# Substitutions in a minibinder against a polyhydroxyalkanoic acid system protein

The target is a polyhydroxyalkanoic acid system protein from Bdellovibrionales.

Target sequence: MPKLNFEMPAHLSADQAFTKIQTFLNSDNNFKKFDPKVSATFDQSNKSCQINGSQFKADLKIKPQDDKCSVAIEVDIPFALSLFKGKIKEEIEKAFKKVLT

Starting binder: DEELSRRELRRMFRREMRELMRFFRRMYRPLEEMVRELERKKEGGEEDEEEEELLRSLIDLIDDILDAYAREDERLEREEEEEEQ

Here is the predicted structure of the unmutated complex.
């Protein structure tokens, strides 16, 4: 399964970023409308999250960097979407940029 | 041997494309509904331009994927027909 991986810096502490990501992923208005089978498992100790959807799997890890952090994102996508990896990455970055501001 | 493997891979790829097309087509209605709801808020004097642009960008991506898959599926079907002759 092809992998999409990238890292996004955030001007937030690791705890603040984790809380914002958790709130975003648990919101009723976001992903369940598009994929009712989506689920997320959060690990506060490791500041990580595993997301499983009907067509994808994602893993997030928040890495502290001094008083800020970086969010590492890895997504497993269907091989038929390989040609769109760049565009898919852009949309994920846009969504998380909004969350992490 | 190699020819049969290529035919199997092509069929598997087409099957996956069709499953993804169904998935993305189902996403249109919730996305269009969300955009219409944001347009109603705009008429009421409330604005969320960043969310609207994000949703429209996502719809555009889905359109591009569906268009590309339709063209690719036609090409692969033509290729299979030529190989059966």
């Amino acid at each position: 399964m092809p992998k999409l991986n990238f890292e996004m810096p955030a001007h937030l502490s690791a705890d603040q970023a984790f809380t914002k990501i958790q709130t975003f992923l648990n919101s009723d208005n976001n992903f369940k409308k598009f994929d009712p089978k989506v689920s997320a498992t959060f690990d506060q100790s490791n500041k990580s999250c595993q997301i499983n959807g009907s067509q994808f799997k994602a893993d997030l890890k928040i890495k502290p960097q001094d008083d800020k952090c970086s969010v590492a994102i890895e997504v497993d996508i269907p091989f038929a979407l390989s040609l769109f990896k760049g565009k898919i990455k852009e949309e994920i970055e846009k969504a998380f940029k909004k969350v992490l501001t | 041997d190699e020819e049969l493997s290529r035919r199997e891979l092509r069929r598997m790829f087409r099957r996956e494309m069709r499953e993804l097309m169904r998935f993305f087509r189902r996403m249109y209605r919730p996305l269009e509904e969300m955009v219409r709801e944001l347009e109603r808020k705009k008429e009421g004097g409330e604005e969320d331009e960043e969310e609207e642009e994000l949703l429209r960008s996502l719809i555009d991506l889905i359109d591009d994927i569906l268009d590309a898959y339709a063209r690719e599926d036609e090409r692969l079907e033509r290729e299979e027909e030529e190989e059966e002759q």

Every structure and every effect on binding described here is a computational prediction, not a measurement.

## The target's loops around Q55 and A80

Problem: What does L20->M, in the binder's first helix, do to the starting design?

Solution: It gives a poorer predicted binder. L20 rests against the target's Q55, P78 and L81, whereas the methionine variant cannot be placed reliably. Both side chains are hydrophobic, so leucine's compact, branched shape probably matters. The starting design remains the current lead.

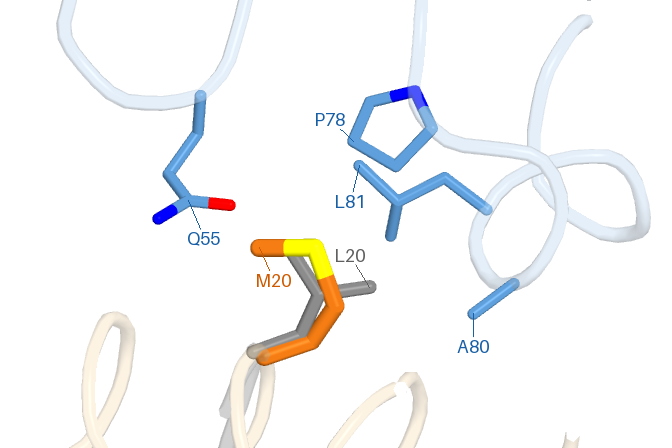
L20->M near target Q55, P78, A80 and L81, with the old side chain in gray, the new one in orange and target residues in blue. The close-ups each come from a single predicted structure, whose polar contacts are dashed; the description keeps to bonds found in a majority of the models.

Problem: How does the binder respond to F24->Y, one turn along?

Solution: The modelled interface deteriorates sharply. F24 lies against the target's L81, and with tyrosine the binding geometry becomes uncertain. The only addition is a hydroxyl, which may be costly to bury beside a leucine that offers no hydrogen bond.

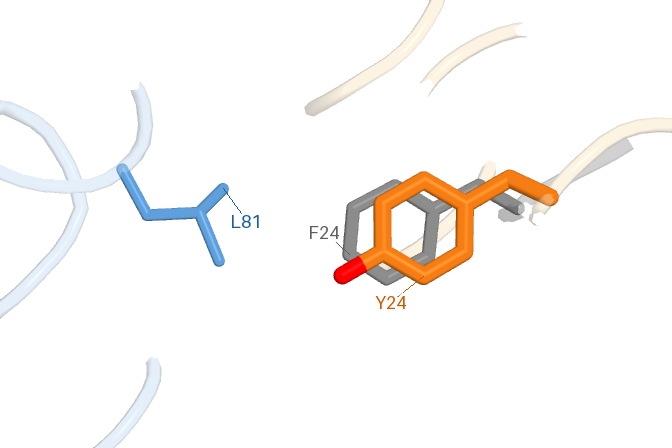
F24->Y beside target L81.

Problem: What follows from combining F13->S, E16->K and I65->L?

Solution: This is a much poorer predicted binder. In the current lead, F13 covers target F79 and A80, E16 touches A80 and hydrogen-bonds to the F79 backbone, and I65, on the second helix, meets target L81 and F84. The variant has no dependable pose. Losing a ring, reversing a charge and moving a branch could each hurt, and this round cannot separate them.

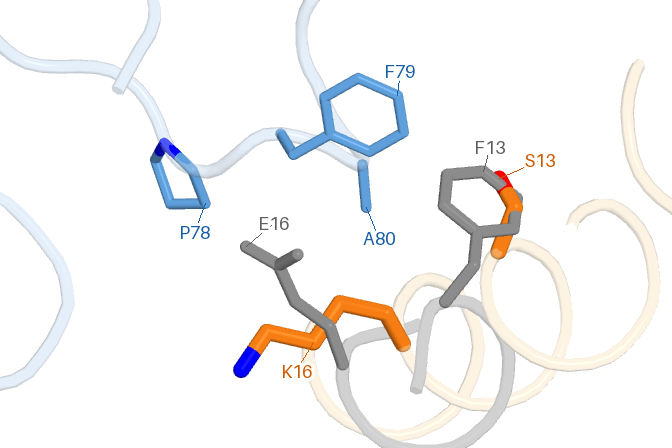
E16->K and F13->S near target P78, F79 and A80.

## The surfaces around target F34 and E91

Problem: Where do M34->Y, L58->G and I65->Q together leave the design?

Solution: They leave it a far poorer predicted binder, with no clear placement on the target. Beforehand, binder M34 leans on target F34, L58 grazes target E91, and I65 sits on target L81 and F84. Glutamine brings a polar amide to a greasy patch and glycine tends to loosen helices, but neither can be singled out.

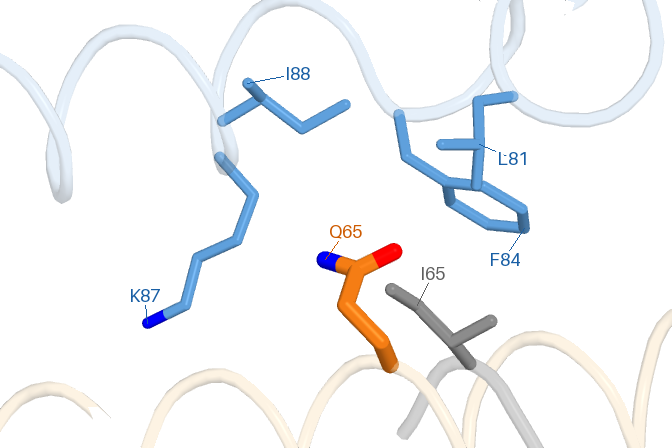
I65->Q near target L81, F84, K87 and I88.

Problem: What if M34->Y is accompanied by M17->V and L58->K?

Solution: The modelled interface deteriorates, and the pose is again unresolved. Binder M17 and L58 only brush the target, at A80 and E91 respectively, while M34 has a firmer contact with target F34. Tyrosine at 34 is common to this round and the previous one, which makes it a suspect, though it is never tested alone.

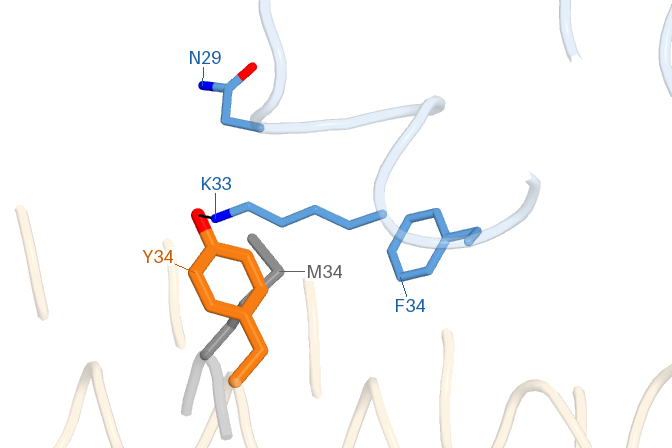
Binder M34->Y near target N29, K33 and F34.

Problem: What is the effect of L31->F in the first helix?

Solution: The result is a poorer predicted binder. L31 nestles against target F34, but the phenylalanine variant finds no convincing fit. Aromatic rings can pair well, yet binder M27, P30 and M34 already surround this one, perhaps leaving room only for a smaller hydrophobic group.

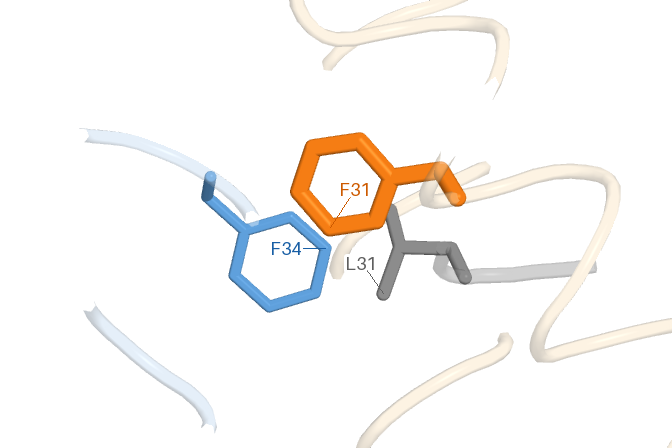
L31->F beside target F34.

Problem: How does S57->Y, in the second helix, fare?

Solution: Here the modelled interface deteriorates greatly. S57 hydrogen-bonds to the target's E91 and K94, and with tyrosine the binder's position is in doubt. Tyrosine keeps a hydroxyl but holds it much farther from the backbone, probably too far for the same bonds.

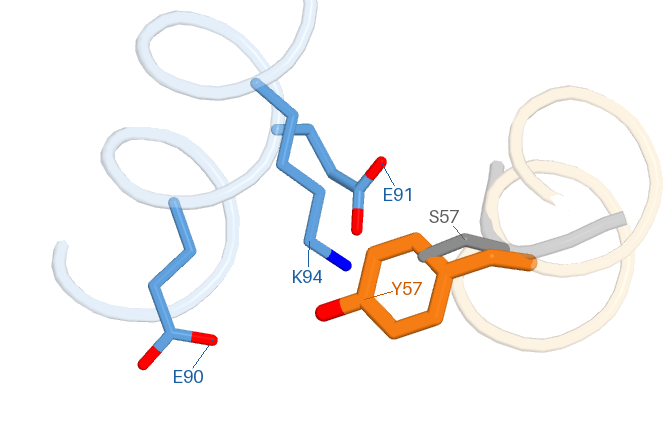
S57->Y, with the variant laid onto the earlier design's pose, near target E90, E91 and K94.

Problem: What comes of P30->V in the first helix?

Solution: The modelled interface improves. P30 touches only target F34, while V30 reaches K33 as well. Binder R26 also settles onto target P36, although E16 loses its packing against A80. Valine offers a branched nonpolar surface and restores the backbone NH that proline lacks, and either could help this helix sit against the target. The V30 design becomes the current lead.

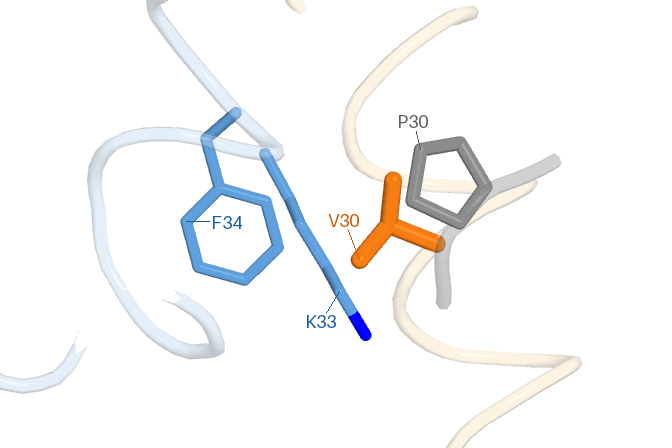
P30->V near target K33 and F34.

## The Q55 loop and the helix bearing K87

Problem: With V30 in place, what do L20->R, F23->Y and S57->T do?

Solution: They make a much poorer predicted binder, for which no trustworthy pose emerges. In the current lead, L20 lies on target Q55, P78 and L81, F23 on D35 and Q55, and S57 bonds to E91 and K94. Arginine puts a charge into a largely nonpolar site, which is a plausible cause, but the added hydroxyl at 23 and methyl at 57 may contribute.

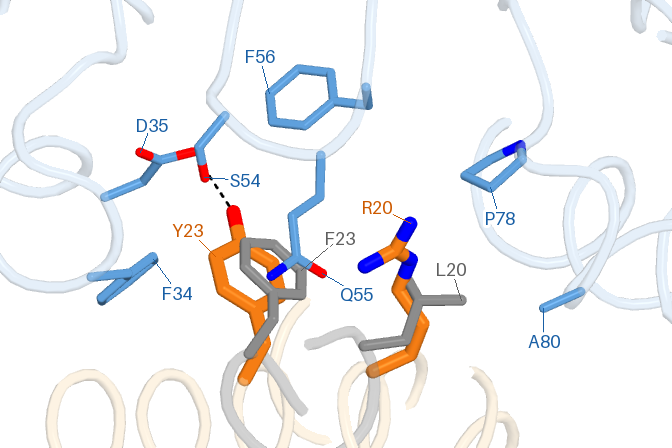
F23->Y and L20->R near target F34, D35, S54, Q55, F56, P78 and A80.

Problem: What happens with L20->Y on its own?

Solution: The modelled interface deteriorates badly. Leucine's fit among target Q55, P78 and L81 gives way to an uncertain arrangement. A broad, rigid ring seems ill suited to a space where even flexible methionine falls short.

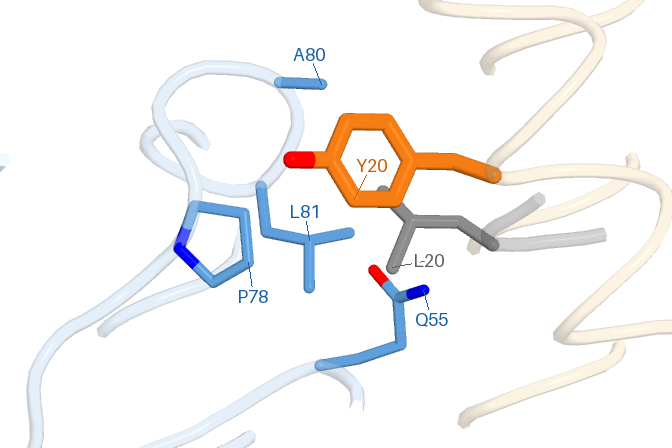
L20->Y near target Q55, P78, A80 and L81.

Problem: Does D64->E, in the second helix, make a difference?

Solution: Yes, it yields a better predicted binder. D64 forms a salt bridge with target K87, and E64 keeps it while also lying against target F84. Binder Y69 gains contact with F84 too. The extra methylene appears to supply nonpolar surface while leaving the charge within reach of the lysine. E64 joins V30 in the current lead.

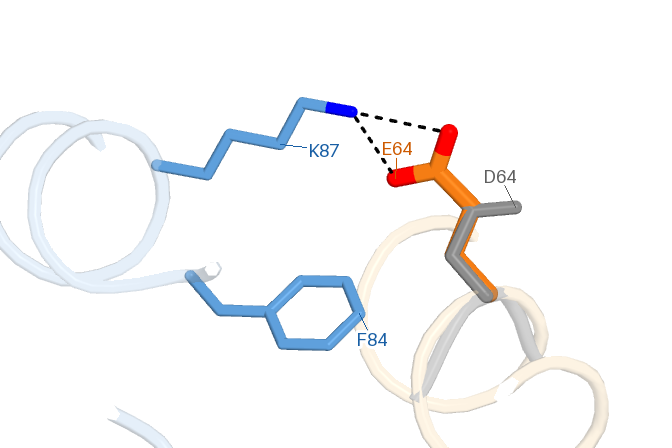
D64->E near target F84 and K87.

Problem: And what of S57->N, on the same helix?

Solution: The variant is a far poorer predicted binder. Where serine hydrogen-bonds to target E91 and K94, asparagine hardly reaches either. An amide can both donate and accept hydrogen bonds, so polarity alone is evidently insufficient. The site seems to need serine's short reach and geometry.

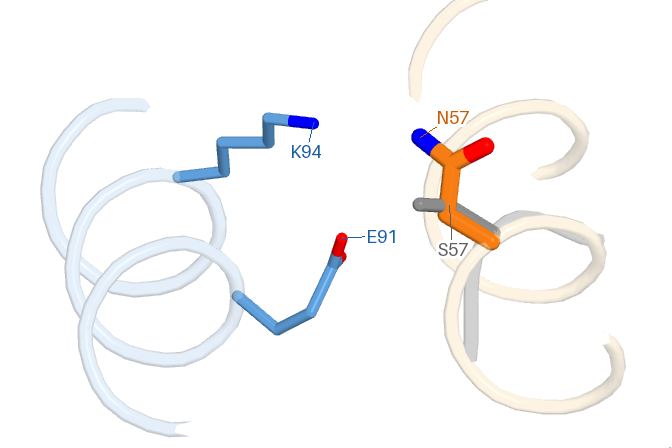
S57->N near target E91 and K94.

## The first helix, from target F34 to P78

Problem: How does the current lead take L31->R?

Solution: Its modelled interface deteriorates severely. L31 presses on target F34, whereas R31 makes no lasting contact with the target. Binder L58 also comes away from target E91, and a new salt bridge from binder E37 to target K33 does not make up the loss. Taken with the phenylalanine result, this suggests that position 31 needs both nonpolar character and moderate size.

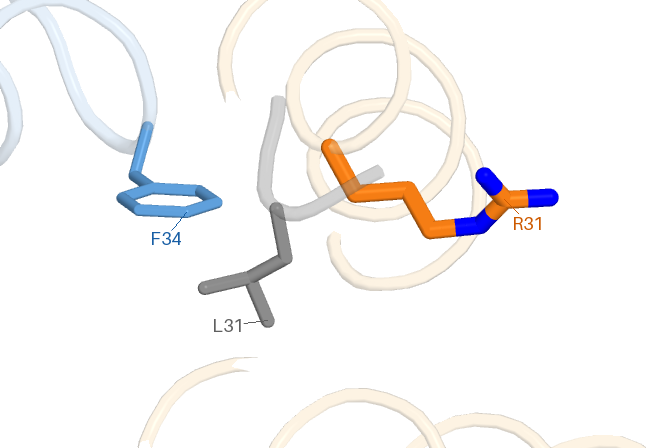
L31->R beside target F34.

Problem: What does R26->K change?

Solution: The modelled interface holds about level. R26 hydrogen-bonds to the backbone of target K33 and rests on P36, while K26 moves onto F34. Binder F23 also picks up F34, but L31 and M34 lose it, and Y69 leaves target F84. The gains and losses apparently offset each other, and the current lead keeps arginine.

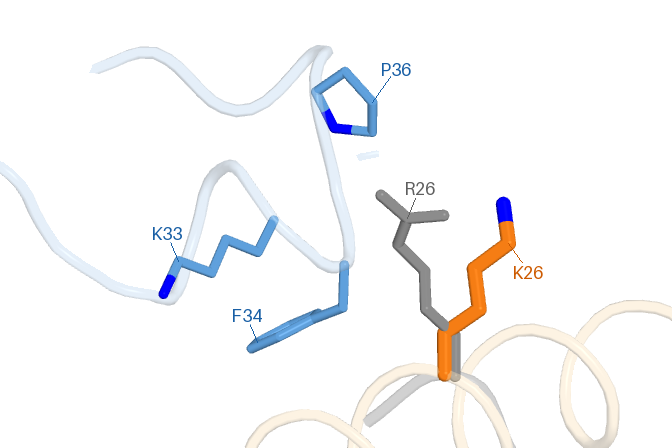
R26->K near target K33, F34 and P36.

Problem: How does L20->F turn out?

Solution: It produces a much poorer predicted binder. The contacts of L20 with target Q55, P78 and L81 are replaced by no well-defined binding mode. Phenylalanine lacks tyrosine's hydroxyl, so that group alone is unlikely to explain the earlier loss. Across the residues tried here, the simplest reading is a site that fits leucine's size and shape.

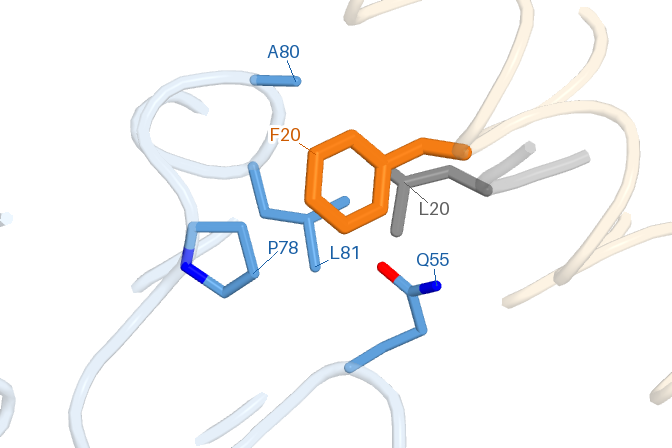
L20->F near target Q55, P78, A80 and L81.

## Target K33, A80 and the helix bearing E91

Problem: What is the combined effect of V30->E, S57->R and L58->K?

Solution: The modelled interface deteriorates by a wide margin. E30 retains valine's contacts with target K33 and F34. R57, however, trades serine's hydrogen bonds for a positive charge close to target K94, and K58 only skims E91, on which L58 rests in the current lead. Binder D48 loses its salt bridge to target K98, L54 parts from K94, and L61 from I88. These losses cluster along the second helix, which suggests repulsion at 57, although the substitutions are not separated.

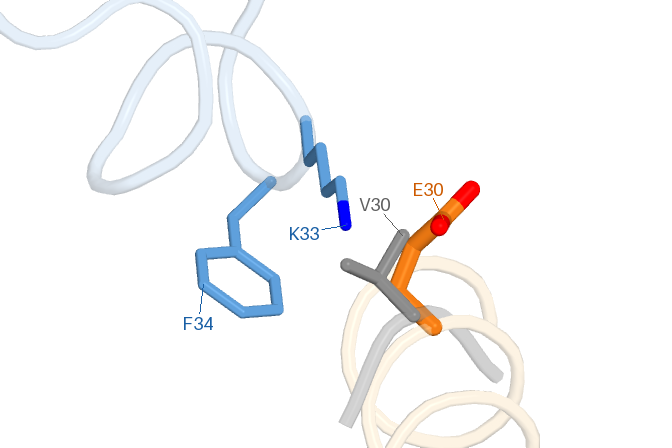
V30->E near target K33 and F34.

Problem: What do R56->Q, L58->H and Y69->L do together?

Solution: The design becomes a better predicted binder. Position 56 has no persistent target contact before or after. H58 keeps leucine's packing on target E91 and adds hydrogen bonding to it, including a backbone bond. L69 only brushes target A80, giving up tyrosine's bond to that backbone and its packing on A80 and F84. Elsewhere, binder F23 gains target F56, L61 gains F84, and E51 forms a salt bridge with K98. Histidine's polar ring is an appealing explanation, but the credit belongs to the set, and all three enter the current lead.

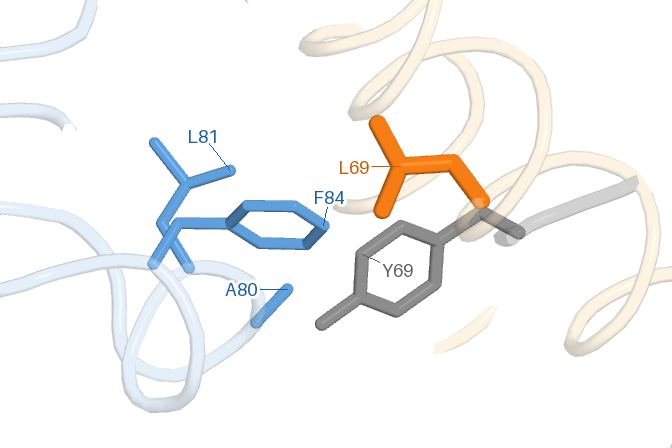
Y69->L near target A80, L81 and F84.

## What this target wants from a binder

The best design carries P30->V, R56->Q, L58->H, D64->E and Y69->L. It is a far better predicted binder than the starting design, and its interface is modelled with confidence.

Final binder: DEELSRRELRRMFRREMRELMRFFRRMYRVLEEMVRELERKKEGGEEDEEEEELLQSHIDLIDEILDALAREDERLEREEEEEEQ

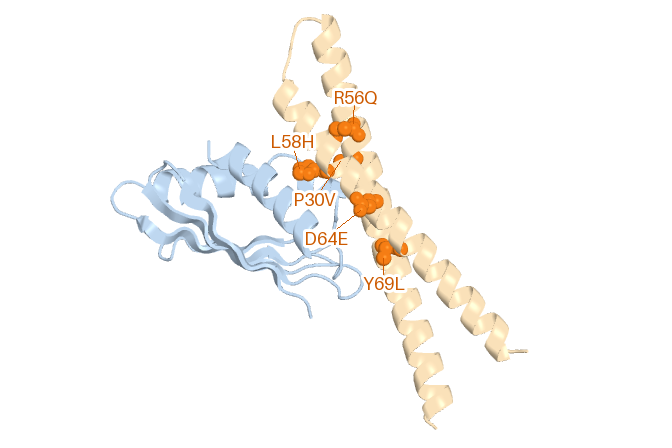
The final complex, with the target in pale blue, the binder in pale orange and the side chains that differ from the start as orange spheres.

On the binder's first helix, the predictions favor closely fitted nonpolar side chains. They prefer leucine at 20 against target Q55, P78 and L81, phenylalanine at 24 against L81, and valine at 30 and leucine at 31 against F34. Binder M27 and M34 complete that cluster, F13 covers target F79 and A80, and F23 meets D35, Q55 and F56, though none of these is varied alone. Position 26 accepts arginine or lysine.

On the second helix, they favor a small serine at 57 to hydrogen-bond with target E91 and K94, and a glutamate at 64 that reaches both K87 and F84. Binder L61, I65 and A68 provide nonpolar cover for target F84, while E51 pairs with K98. Histidine at 58 bonds to target E91, but is supported only as part of a combination.

The predictions weigh against methionine or aromatic rings at 20, a hydroxyl on the ring at 24, a ring or a positive charge at 31, and larger side chains at 57, probably including positive ones beside target K94. Chemical similarity is an unreliable guide here, so each substitution is best judged by its shape and reach as well.